Side-chain replacements in an antibody Fv designed against an acylphosphatase

The starting design was an antibody Fv modelled against the strands and a neighbouring helix of an acylphosphatase from a Chloroflexota bacterium. All the structures and binding effects described here were computed, and none was measured.

Target sequence: MKIVSILINGKVQGVGFRAFVLGCANSRGLIGWVKNLRDGRVNIVAGGSEHDLDVFLAAVKSGPPGSKVNHIIVDEVQYDERLNNGLQNFVVVGR

Starting design: VH: EVQLVESGGGLVQPGGSLRLSCAASGFSVSKYAISWVRQAPGKGLEWVASISLDGSSTDYADSVKGRFTISADTSKNTAYLQMNSLRAEDTAVYYCARSYELAAPFTLWGQGTLVTVSS VL: DIQMTQSPSSLSASVGDRVTITCRASQDIDYGLAWYQQKPGKAPKLLIYSADYLRSGVPSRFSGSGSGTDFTLTISSLQPEDFATYYCQQDYKTPLTFGQGTKVEIK

This is the structural model for those sequences.
Amino acid sequence: MKIVSILINGKVQGVGFRAFVLGCANSRGLIGWVKNLRDGRVNIVAGGSEHDLDVFLAAVKSGPPGSKVNHIIVDEVQYDERLNNGLQNFVVVGR
Amino acid sequence: EVQLVESGGGLVQPGGSLRLSCAASGFSVSKYAISWVRQAPGKGLEWVASISLDGSSTDYADSVKGRFTISADTSKNTAYLQMNSLRAEDTAVYYCARSYELAAPFTLWGQGTLVTVSS
Amino acid sequence: DIQMTQSPSSLSASVGDRVTITCRASQDIDYGLAWYQQKPGKAPKLLIYSADYLRSGVPSRFSGSGSGTDFTLTISSLQPEDFATYYCQQDYKTPLTFGQGTKVEIK
């Protein structure tokens, strides 16, 4: 299982972005989470196969209608506490 | 297991040429941008060139345009920097580095290879 | 091109000190700012990306702040392994550019 941390800047809050991400993740069977940050950015942690993550990342970069992804940063991580301690699905975190 | 290894550095006279290699393991270079960043002795970091194999895009620092060419061979999982018309100011340690795309932070670096341009 | 002006160029500090390094972009780069640590003879190491997002595995004494043109790296309590040179870098657009570096030396 490959785990990625994704940080997204742009017009990405209040535009259905987290729901879009959830749908994309579920269609690929990914585990992880998506949350809004207080400063207007979106943070995702996702785990799955390299291929499924590649398809997911392409979709996230496009975003839902009404969004604009200005800057996306992807970093491979070796460990995430939630994913490595039994998270079995993809969830939206917080408000 | 995920790493970048540079090779091909050495001593060369002004006006000469040298080819650097950046061998990747643990990931496919075709899914990332690969950049060359150099550091002259006792000096700071300077971006030199980038290649994004997904879009076949390249970009260069003004100081090397027309002299340096970045390329990649996906069958060898290796990026290259062809350096022509070398000058004394090109003397540096040359690092290769990986990023998700052309304008993104460098999450993985090689150990560097030294290029010395001197008479 | 986007010029990155980093200050100070060097500083002397003791273990336990709070250290602050600043970086200014010549134009608005939003959150497109990374911080690297480099020790002699080693490649740079990414500490912080998107101005204030701490990379996994980097000690929490490191923090970043800022957006637009003015950015800060803070080490809240300097440790012996933190004596190094620090670089900011804009990754907002090519050509990518680095600050001149800040050498943090032991007092």

Residues are numbered sequentially along each chain, and the antibody's are labelled heavy or light. Heavy CDR-H3 lay along the target strand from His71 to Asp75, while heavy Lys31 and Glu101 formed salt bridges with the target helix bearing Glu50, Asp54 and Lys61. Light CDR-L2 covered the sheet around target Leu7, Arg41 and Asn43. Each step was made on, and compared with, the best design so far, called the template.

The first step was heavy Tyr100Leu, at a CDR-H3 residue that rested against target Ile72 and Val74. It came out behind in the prediction. The variant could not be placed on the target with confidence, so its contacts were unknown. Leucine is hydrophobic too, but may have lacked the reach and broad face of the ring.

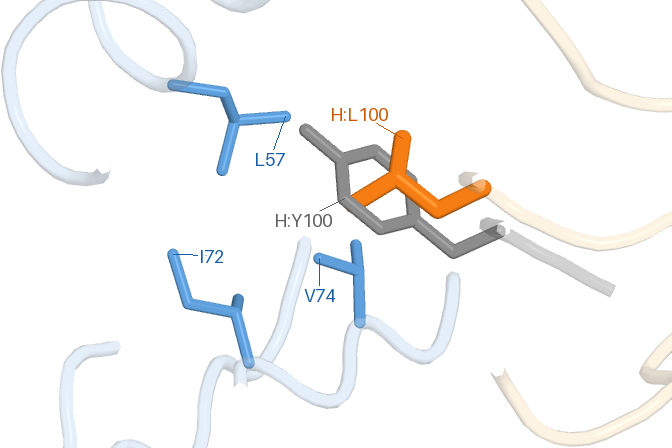
Heavy Tyr100Leu near target Leu57, Ile72 and Val74, with the old side chain in gray, the new one in orange and the target's residues in blue. The close-ups each come from a single predicted structure, whose polar contacts are dashed; the text goes by what most predictions agree on, which may be fewer bonds.

Light Ser50Phe replaced a CDR-L2 serine that touched target Leu7 and hydrogen-bonded through its backbone to target Arg41. The prediction put it behind the template. No dependable pose emerged, and a plausible reading is that a phenyl ring was too bulky for a position so close to the sheet.

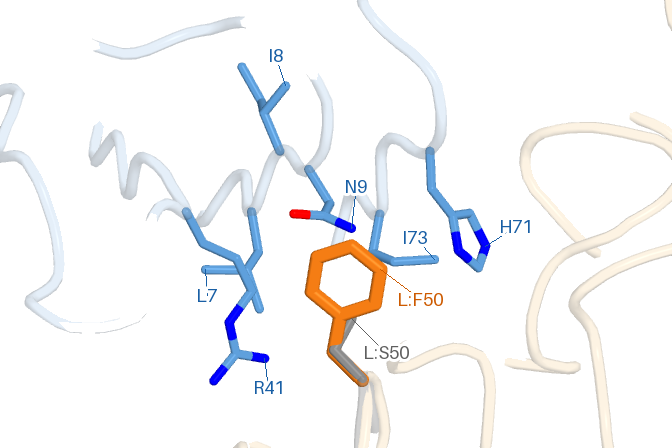
Light Ser50Phe with target Leu7, Asn9, Arg41 and Ile73.

Next came light Tyr49Phe, which removed the hydroxyl from a framework residue lying on target Leu7 and Ile73. This variant fell behind in the prediction. Its placement was uncertain, and the starting contacts did not explain why the hydroxyl should matter.

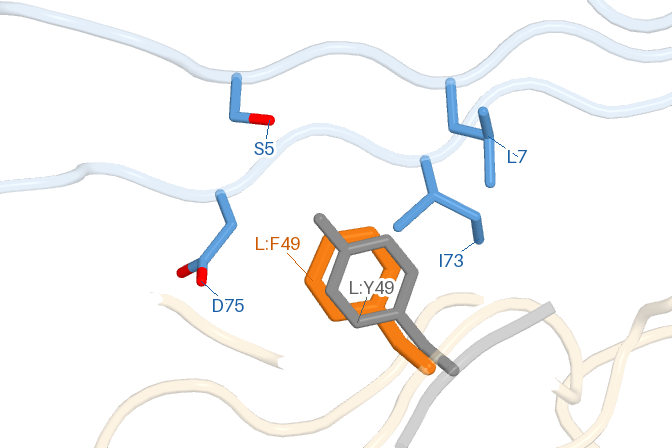
Light Tyr49Phe among target Ser5, Leu7, Ile73 and Asp75.

One step combined heavy Pro105Leu with light Gly32Asp, Ser50Lys and Asp52Glu. The proline sat on target Ile73, the glycine grazed target His71, the serine met target Leu7 and Arg41, and the aspartate paired with that arginine, close to target Asp39. Together the replacements came out behind in the prediction. The model settled on no reliable arrangement. Every side chain had grown, so crowding was possible, but no single replacement could be blamed.

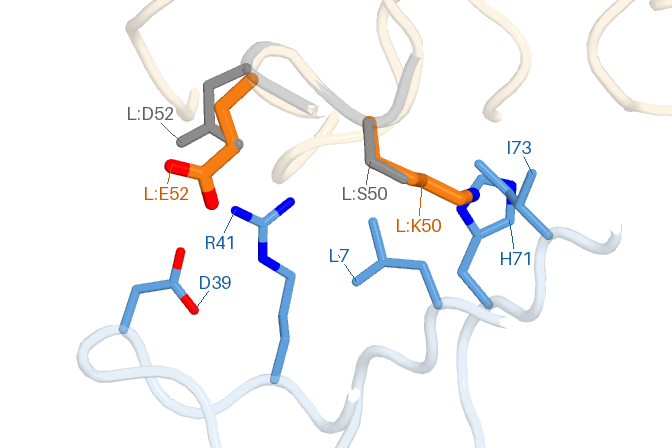
Light Ser50Lys and Asp52Glu, laid onto the template's pose, near target Leu7, Asp39 and Arg41.

Another joined heavy Ala103Thr to light Gly32Asn, Tyr53Gln and Arg55His. The alanine's backbone bonded to target His71, which the glycine skimmed. The tyrosine covered target Leu7 and hydrogen-bonded to target Asn43, and the arginine formed a salt bridge with target Asp75. The variant trailed in the prediction, again without a trustworthy pose. Giving up an aromatic ring and a positive charge may have contributed, though neither was tested alone.

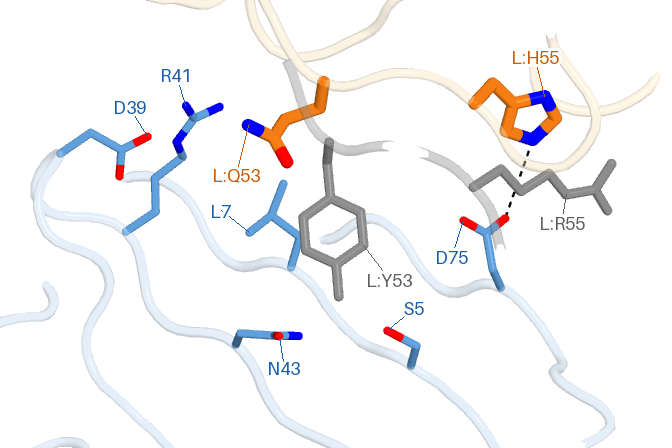
Light Tyr53Gln and Arg55His with target Leu7, Asn43 and Asp75.

Heavy Ala104Asn changed a CDR-H3 residue that had no consistent contact with the target. It came out far ahead in the prediction and became the template. The asparagine hydrogen-bonded to the backbone of target Ile72, while heavy Lys31 stopped packing against target Asp54. An exposed strand can leave backbone groups without partners, and an amide can both donate and accept hydrogen bonds. This probably let the loop fasten onto the strand where a methyl group could not.

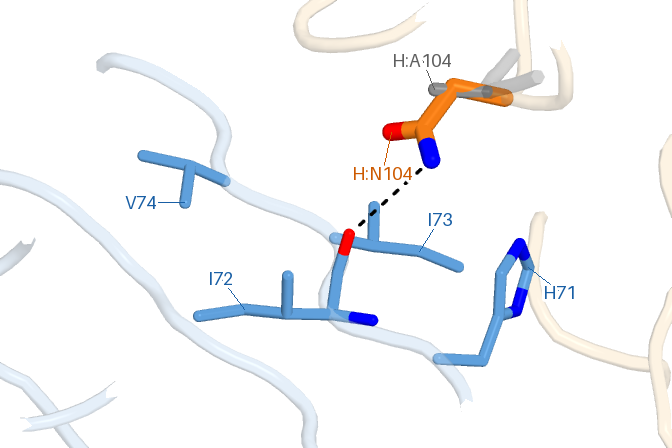
Heavy Ala104Asn beside target His71, Ile72, Ile73 and Val74.

Next door, heavy Ala103Arg replaced the alanine whose backbone bonded to target His71. The prediction placed it ahead, and it was carried forward. The arginine kept that bond, lay against the histidine and added a hydrogen bond to the backbone of target Asn70. Its length and hydrogen-donating tip seemed to extend the loop's hold along the same stretch.

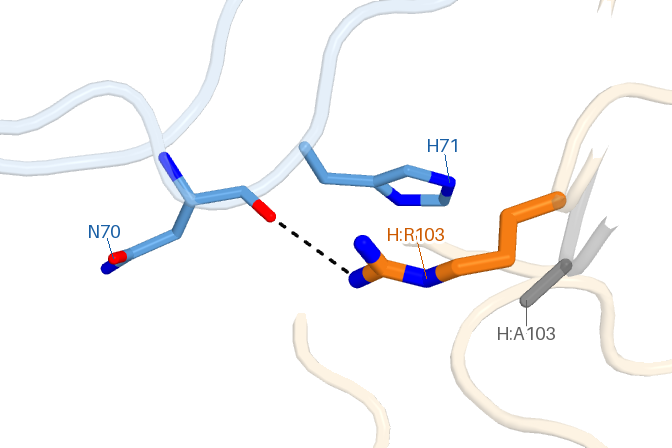
Heavy Ala103Arg with target Asn70 and His71.

Light Leu54Pro altered a CDR-L2 residue with no lasting target contact. It came out level in the prediction, and the template stayed. The proline also kept clear of the target, which probably explains the indifference, although light Tyr49 gained a hydrogen bond to target Ser5.

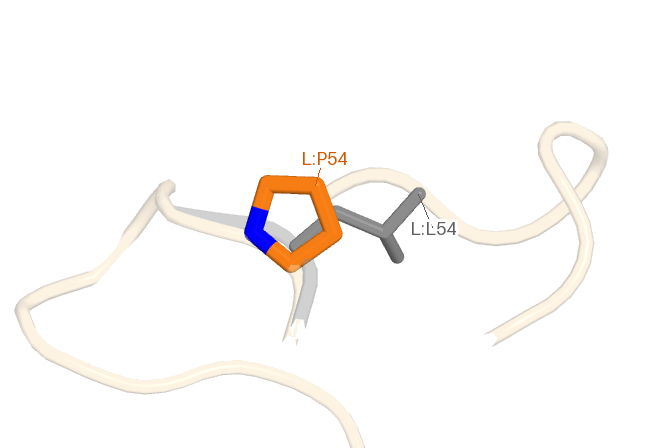
Light Leu54Pro, with no target residue close enough to be drawn.

Heavy Arg103Glu reversed the charge of the residue engaging target Asn70 and His71. In the prediction it dropped behind. Light Tyr49 picked up the bond to target Ser5 here too, but the glutamate retained only its backbone bond to His71, much as alanine had. A carboxylate cannot donate a hydrogen bond to a backbone carbonyl, which may be why arginine suited this position better.

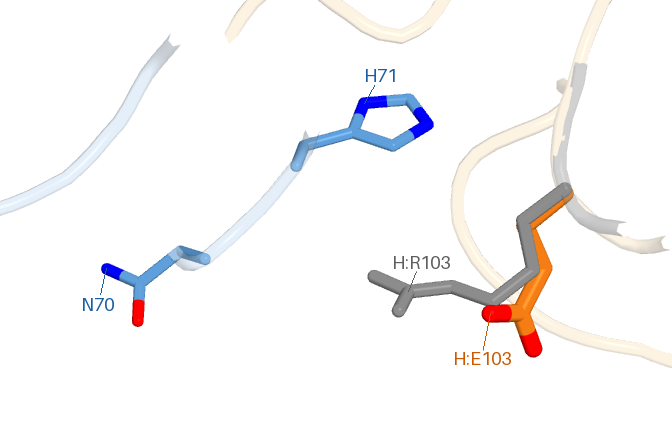
Heavy Arg103Glu with target Asn70 and His71.

Light Asp52Gly removed a side chain that formed a salt bridge with target Arg41 but sat near the like charge of target Asp39. The result was behind the template in the prediction. Glycine made no regular contact, and its neighbours shifted: light Tyr49 left target Leu7 and Asp75, and light Tyr53 lost a bond to target Ser5 while reaching target Leu37. The salt bridge was apparently worth more than any relief from repulsion, and glycine may also have loosened the loop.

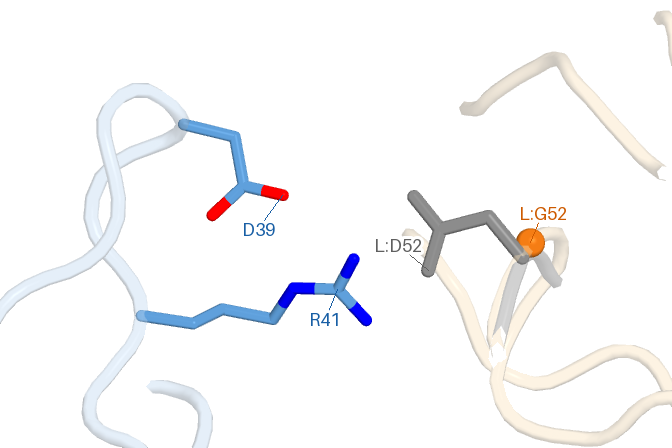
Light Asp52Gly near target Asp39 and Arg41.

Heavy Lys31Arg was then made together with light Asp30Arg, Tyr53Phe and Leu96Pro. The lysine paired with target Glu50 and Asp54, and the aspartate touched target Asn9. The tyrosine now bonded to target Ser5 and rested on target Leu7, and the leucine had no steady partner. The combination came out ahead in the prediction and became the template.

Heavy Arg31 kept the salt bridges, though it approached the positive charge of target Lys2. Light Phe53 spread over target Leu7, Leu37 and Asn43, while light Ser50 drew away from Leu7. Light Arg30 only brushed target Asn9 and Asn70, and light Pro96 stayed off the target. The phenylalanine's broader, largely hydrophobic packing is a possible source of the gain, but the credit belongs to the group.

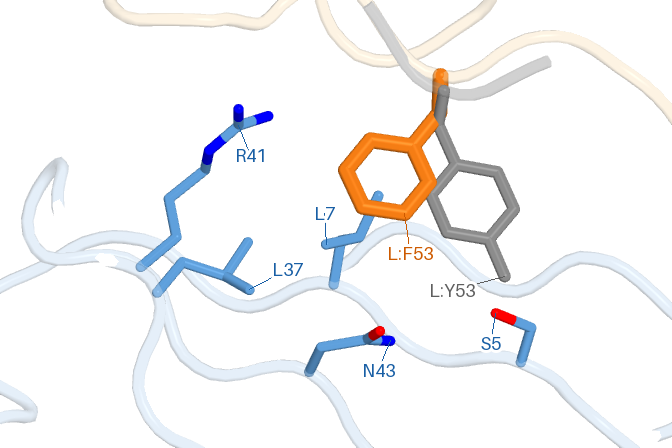
Light Tyr53Phe over target Ser5, Leu7, Leu37 and Asn43.

Heavy Tyr100Met replaced a ring that by now spanned target Leu57, Val74 and Glu76. It finished far behind in the prediction. Methionine reached only Val74, and heavy Tyr32 also lost its packing on Glu76, although light Ser56 met target Val77. Taken with the leucine result, this suggested that a non-aromatic side chain could not cover the surface between helix and strand as tyrosine did.

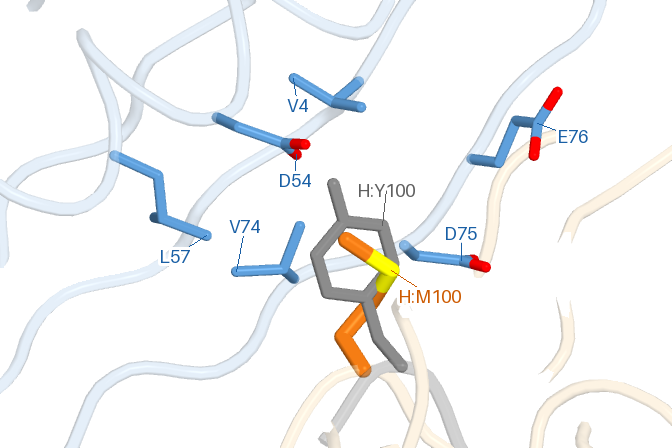
Heavy Tyr100Met near target Leu57, Val74 and Glu76.

In CDR-L3, light Tyr92Gln replaced a ring leaning on target His71. The prediction had the two about even, so the tyrosine remained. Glutamine still lay against the histidine and added a hydrogen bond to it, while light Arg30 and Tyr31 settled against target Asn70 and Asn9, respectively. The ring seemed dispensable here, and the extra contacts brought no computed advantage.

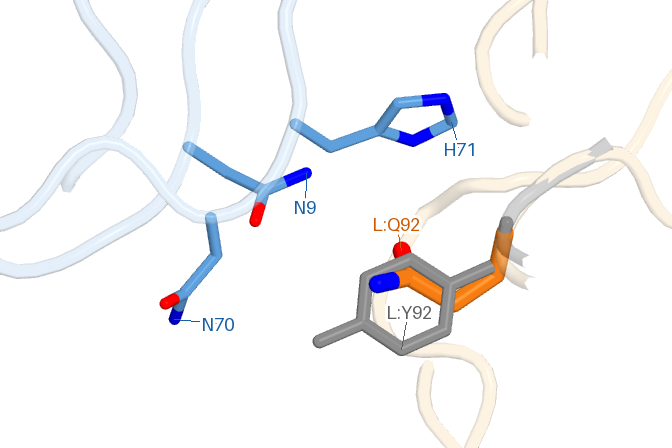
Light Tyr92Gln with target Asn9, Asn70 and His71.

Light Tyr92Lys put a positive charge in place of the same ring on target His71. This variant came out behind in the prediction. Lysine still packed on the histidine, so the contacts did not account for the decline. Its charge may have been unwelcome in a region that already held heavy Arg103 and light Arg30.

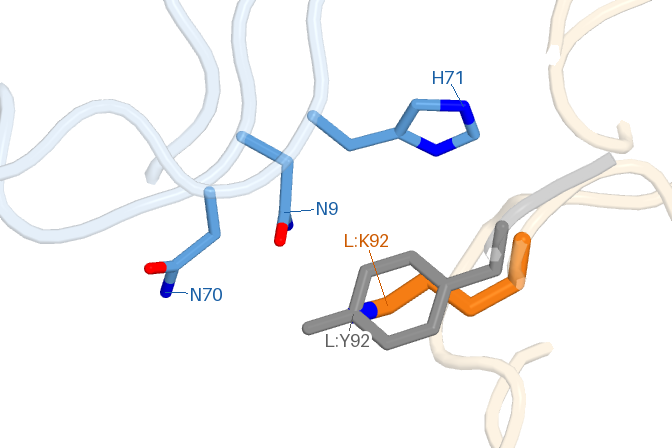
Light Tyr92Lys with target Asn9, Asn70 and His71.

The following step combined the reversions heavy Arg31Lys and light Arg30Asp with light Tyr31Leu and Tyr92Glu. The heavy arginine bridged to target Glu50 and Asp54, and the light one grazed target Asn9 and Asn70. Light Tyr31 lay on target Asp39 and Arg41, and light Tyr92 on target His71. The variant roughly tied with the template in the prediction and was not kept.

Heavy Lys31 held the salt bridges, light Asp30 hydrogen-bonded to target Asn9, light Leu31 touched only target Arg41, and light Glu92 bonded to target His71. Elsewhere, heavy Tyr100 left target Glu76 and light Phe53 left target Leu37. The tie hinted that neither arginine was essential, though gains and losses could have cancelled.

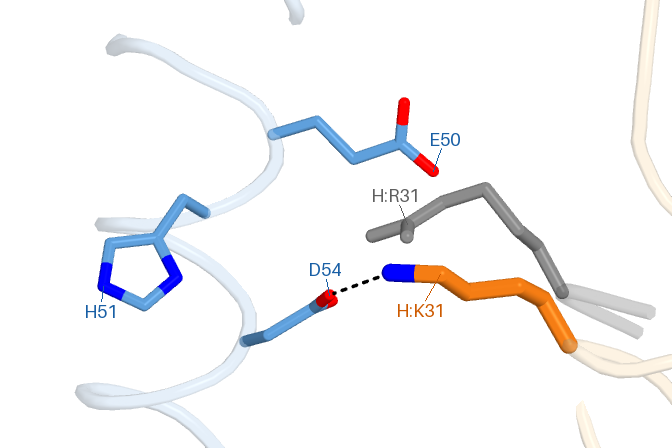
Heavy Arg31Lys facing target Glu50, His51 and Asp54.

Light Tyr92Ser shrank the side chain resting on target His71. It was neither ahead nor behind in the prediction, and the template was unchanged. Serine scarcely reached the histidine, while light Arg30 packed against target Asn9 and Asn70, and light Tyr31 against Asn9. Either these neighbours compensated or packing at this position mattered little.

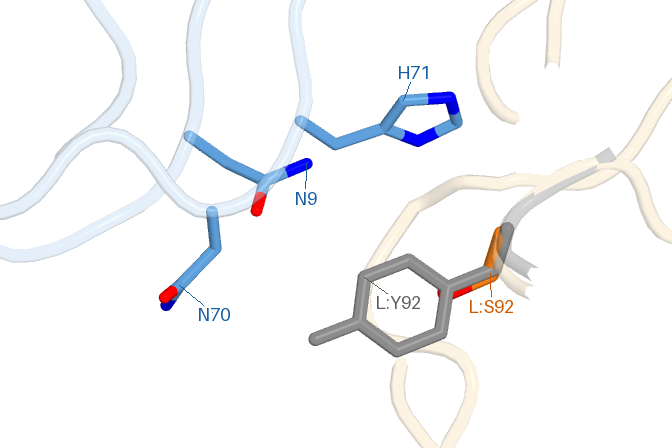
Light Tyr92Ser with target Asn9, Asn70 and His71.

Light Asp91Gly changed a CDR-L3 residue whose backbone hydrogen-bonded to target His71. The prediction left it far behind. That bond vanished, as did the one from heavy Arg103 to target Asn70 and the packing of heavy Tyr32 and Tyr100 on target Glu76. New contacts from heavy Tyr100 to target Lys61, and from heavy Thr107 and light Arg55 to target Asp75, did not make up for them. Since glycine has the same backbone groups, the aspartate probably helped by holding the loop in shape.

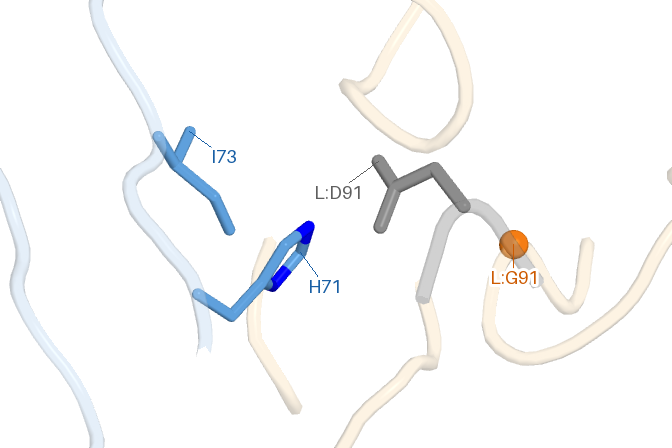
Light Asp91Gly near target His71 and Ile73.

Heavy Pro105Arg replaced the CDR-H3 proline seated on target Ile73. It came out far behind in the prediction, and no convincing pose was found. A long, charged side chain is a poor match for isoleucine, and the proline may also have braced the loop. The earlier variant with leucine here fit that idea, but it carried other replacements.

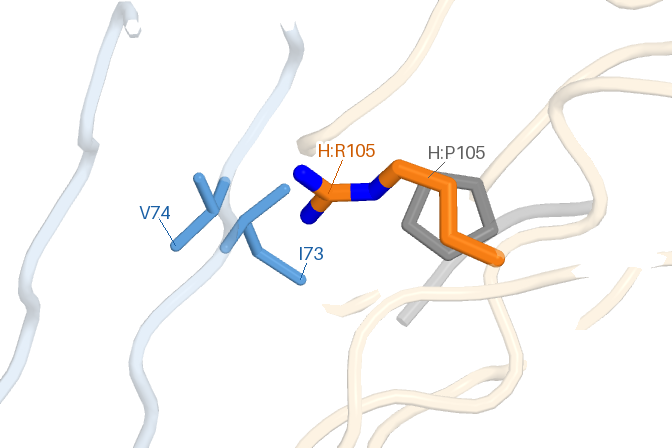
Heavy Pro105Arg, laid onto the template's pose, near target Ile73 and Val74.

The best design overall carried heavy Lys31Arg, Ala103Arg and Ala104Asn with light Asp30Arg, Tyr53Phe and Leu96Pro. It came out far ahead of the starting design in the prediction, with a confidently modelled interface.

Final design: VH: EVQLVESGGGLVQPGGSLRLSCAASGFSVSRYAISWVRQAPGKGLEWVASISLDGSSTDYADSVKGRFTISADTSKNTAYLQMNSLRAEDTAVYYCARSYELRNPFTLWGQGTLVTVSS VL: DIQMTQSPSSLSASVGDRVTITCRASQDIRYGLAWYQQKPGKAPKLLIYSADFLRSGVPSRFSGSGSGTDFTLTISSLQPEDFATYYCQQDYKTPPTFGQGTKVEIK

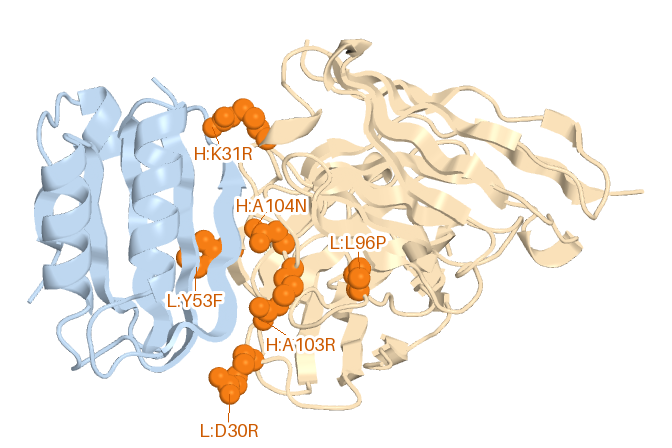
The whole final complex, with the target in pale blue, the antibody in pale orange and the side chains that differ from the start as orange spheres.

The predictions favored, above all, a binder that gripped the target's backbone from Asn70 to Val74. That meant an amide at heavy 104, which in the final model bonded to target Ile72 and Val74, and a long donor such as arginine at heavy 103. They favored keeping heavy Pro105 on target Ile73 and light Asp91 beside target His71. Aromatic rings suited the hydrophobic patches: tyrosine at heavy 100 over target Leu57 and Val74, tyrosine at light 49 over target Leu7 and Ile73, and phenylalanine at light 53, though that replacement was never tested alone.

Around this core, the favored design matched charges. Light Asp52 paired with target Arg41, heavy Glu101 with target Lys61, heavy Arg98 with target Glu76, light Arg55 with target Asp75, and a basic residue at heavy 31 with target Glu50 and Asp54. Of these, only light 52 was changed on its own. Light 54 tolerated proline, and light 92 tolerated glutamine or serine. The predictions disfavored leucine or methionine at heavy 100, glutamate at heavy 103, arginine at heavy 105, phenylalanine at light 49 or 50, glycine at light 52 or 91, and lysine at light 92.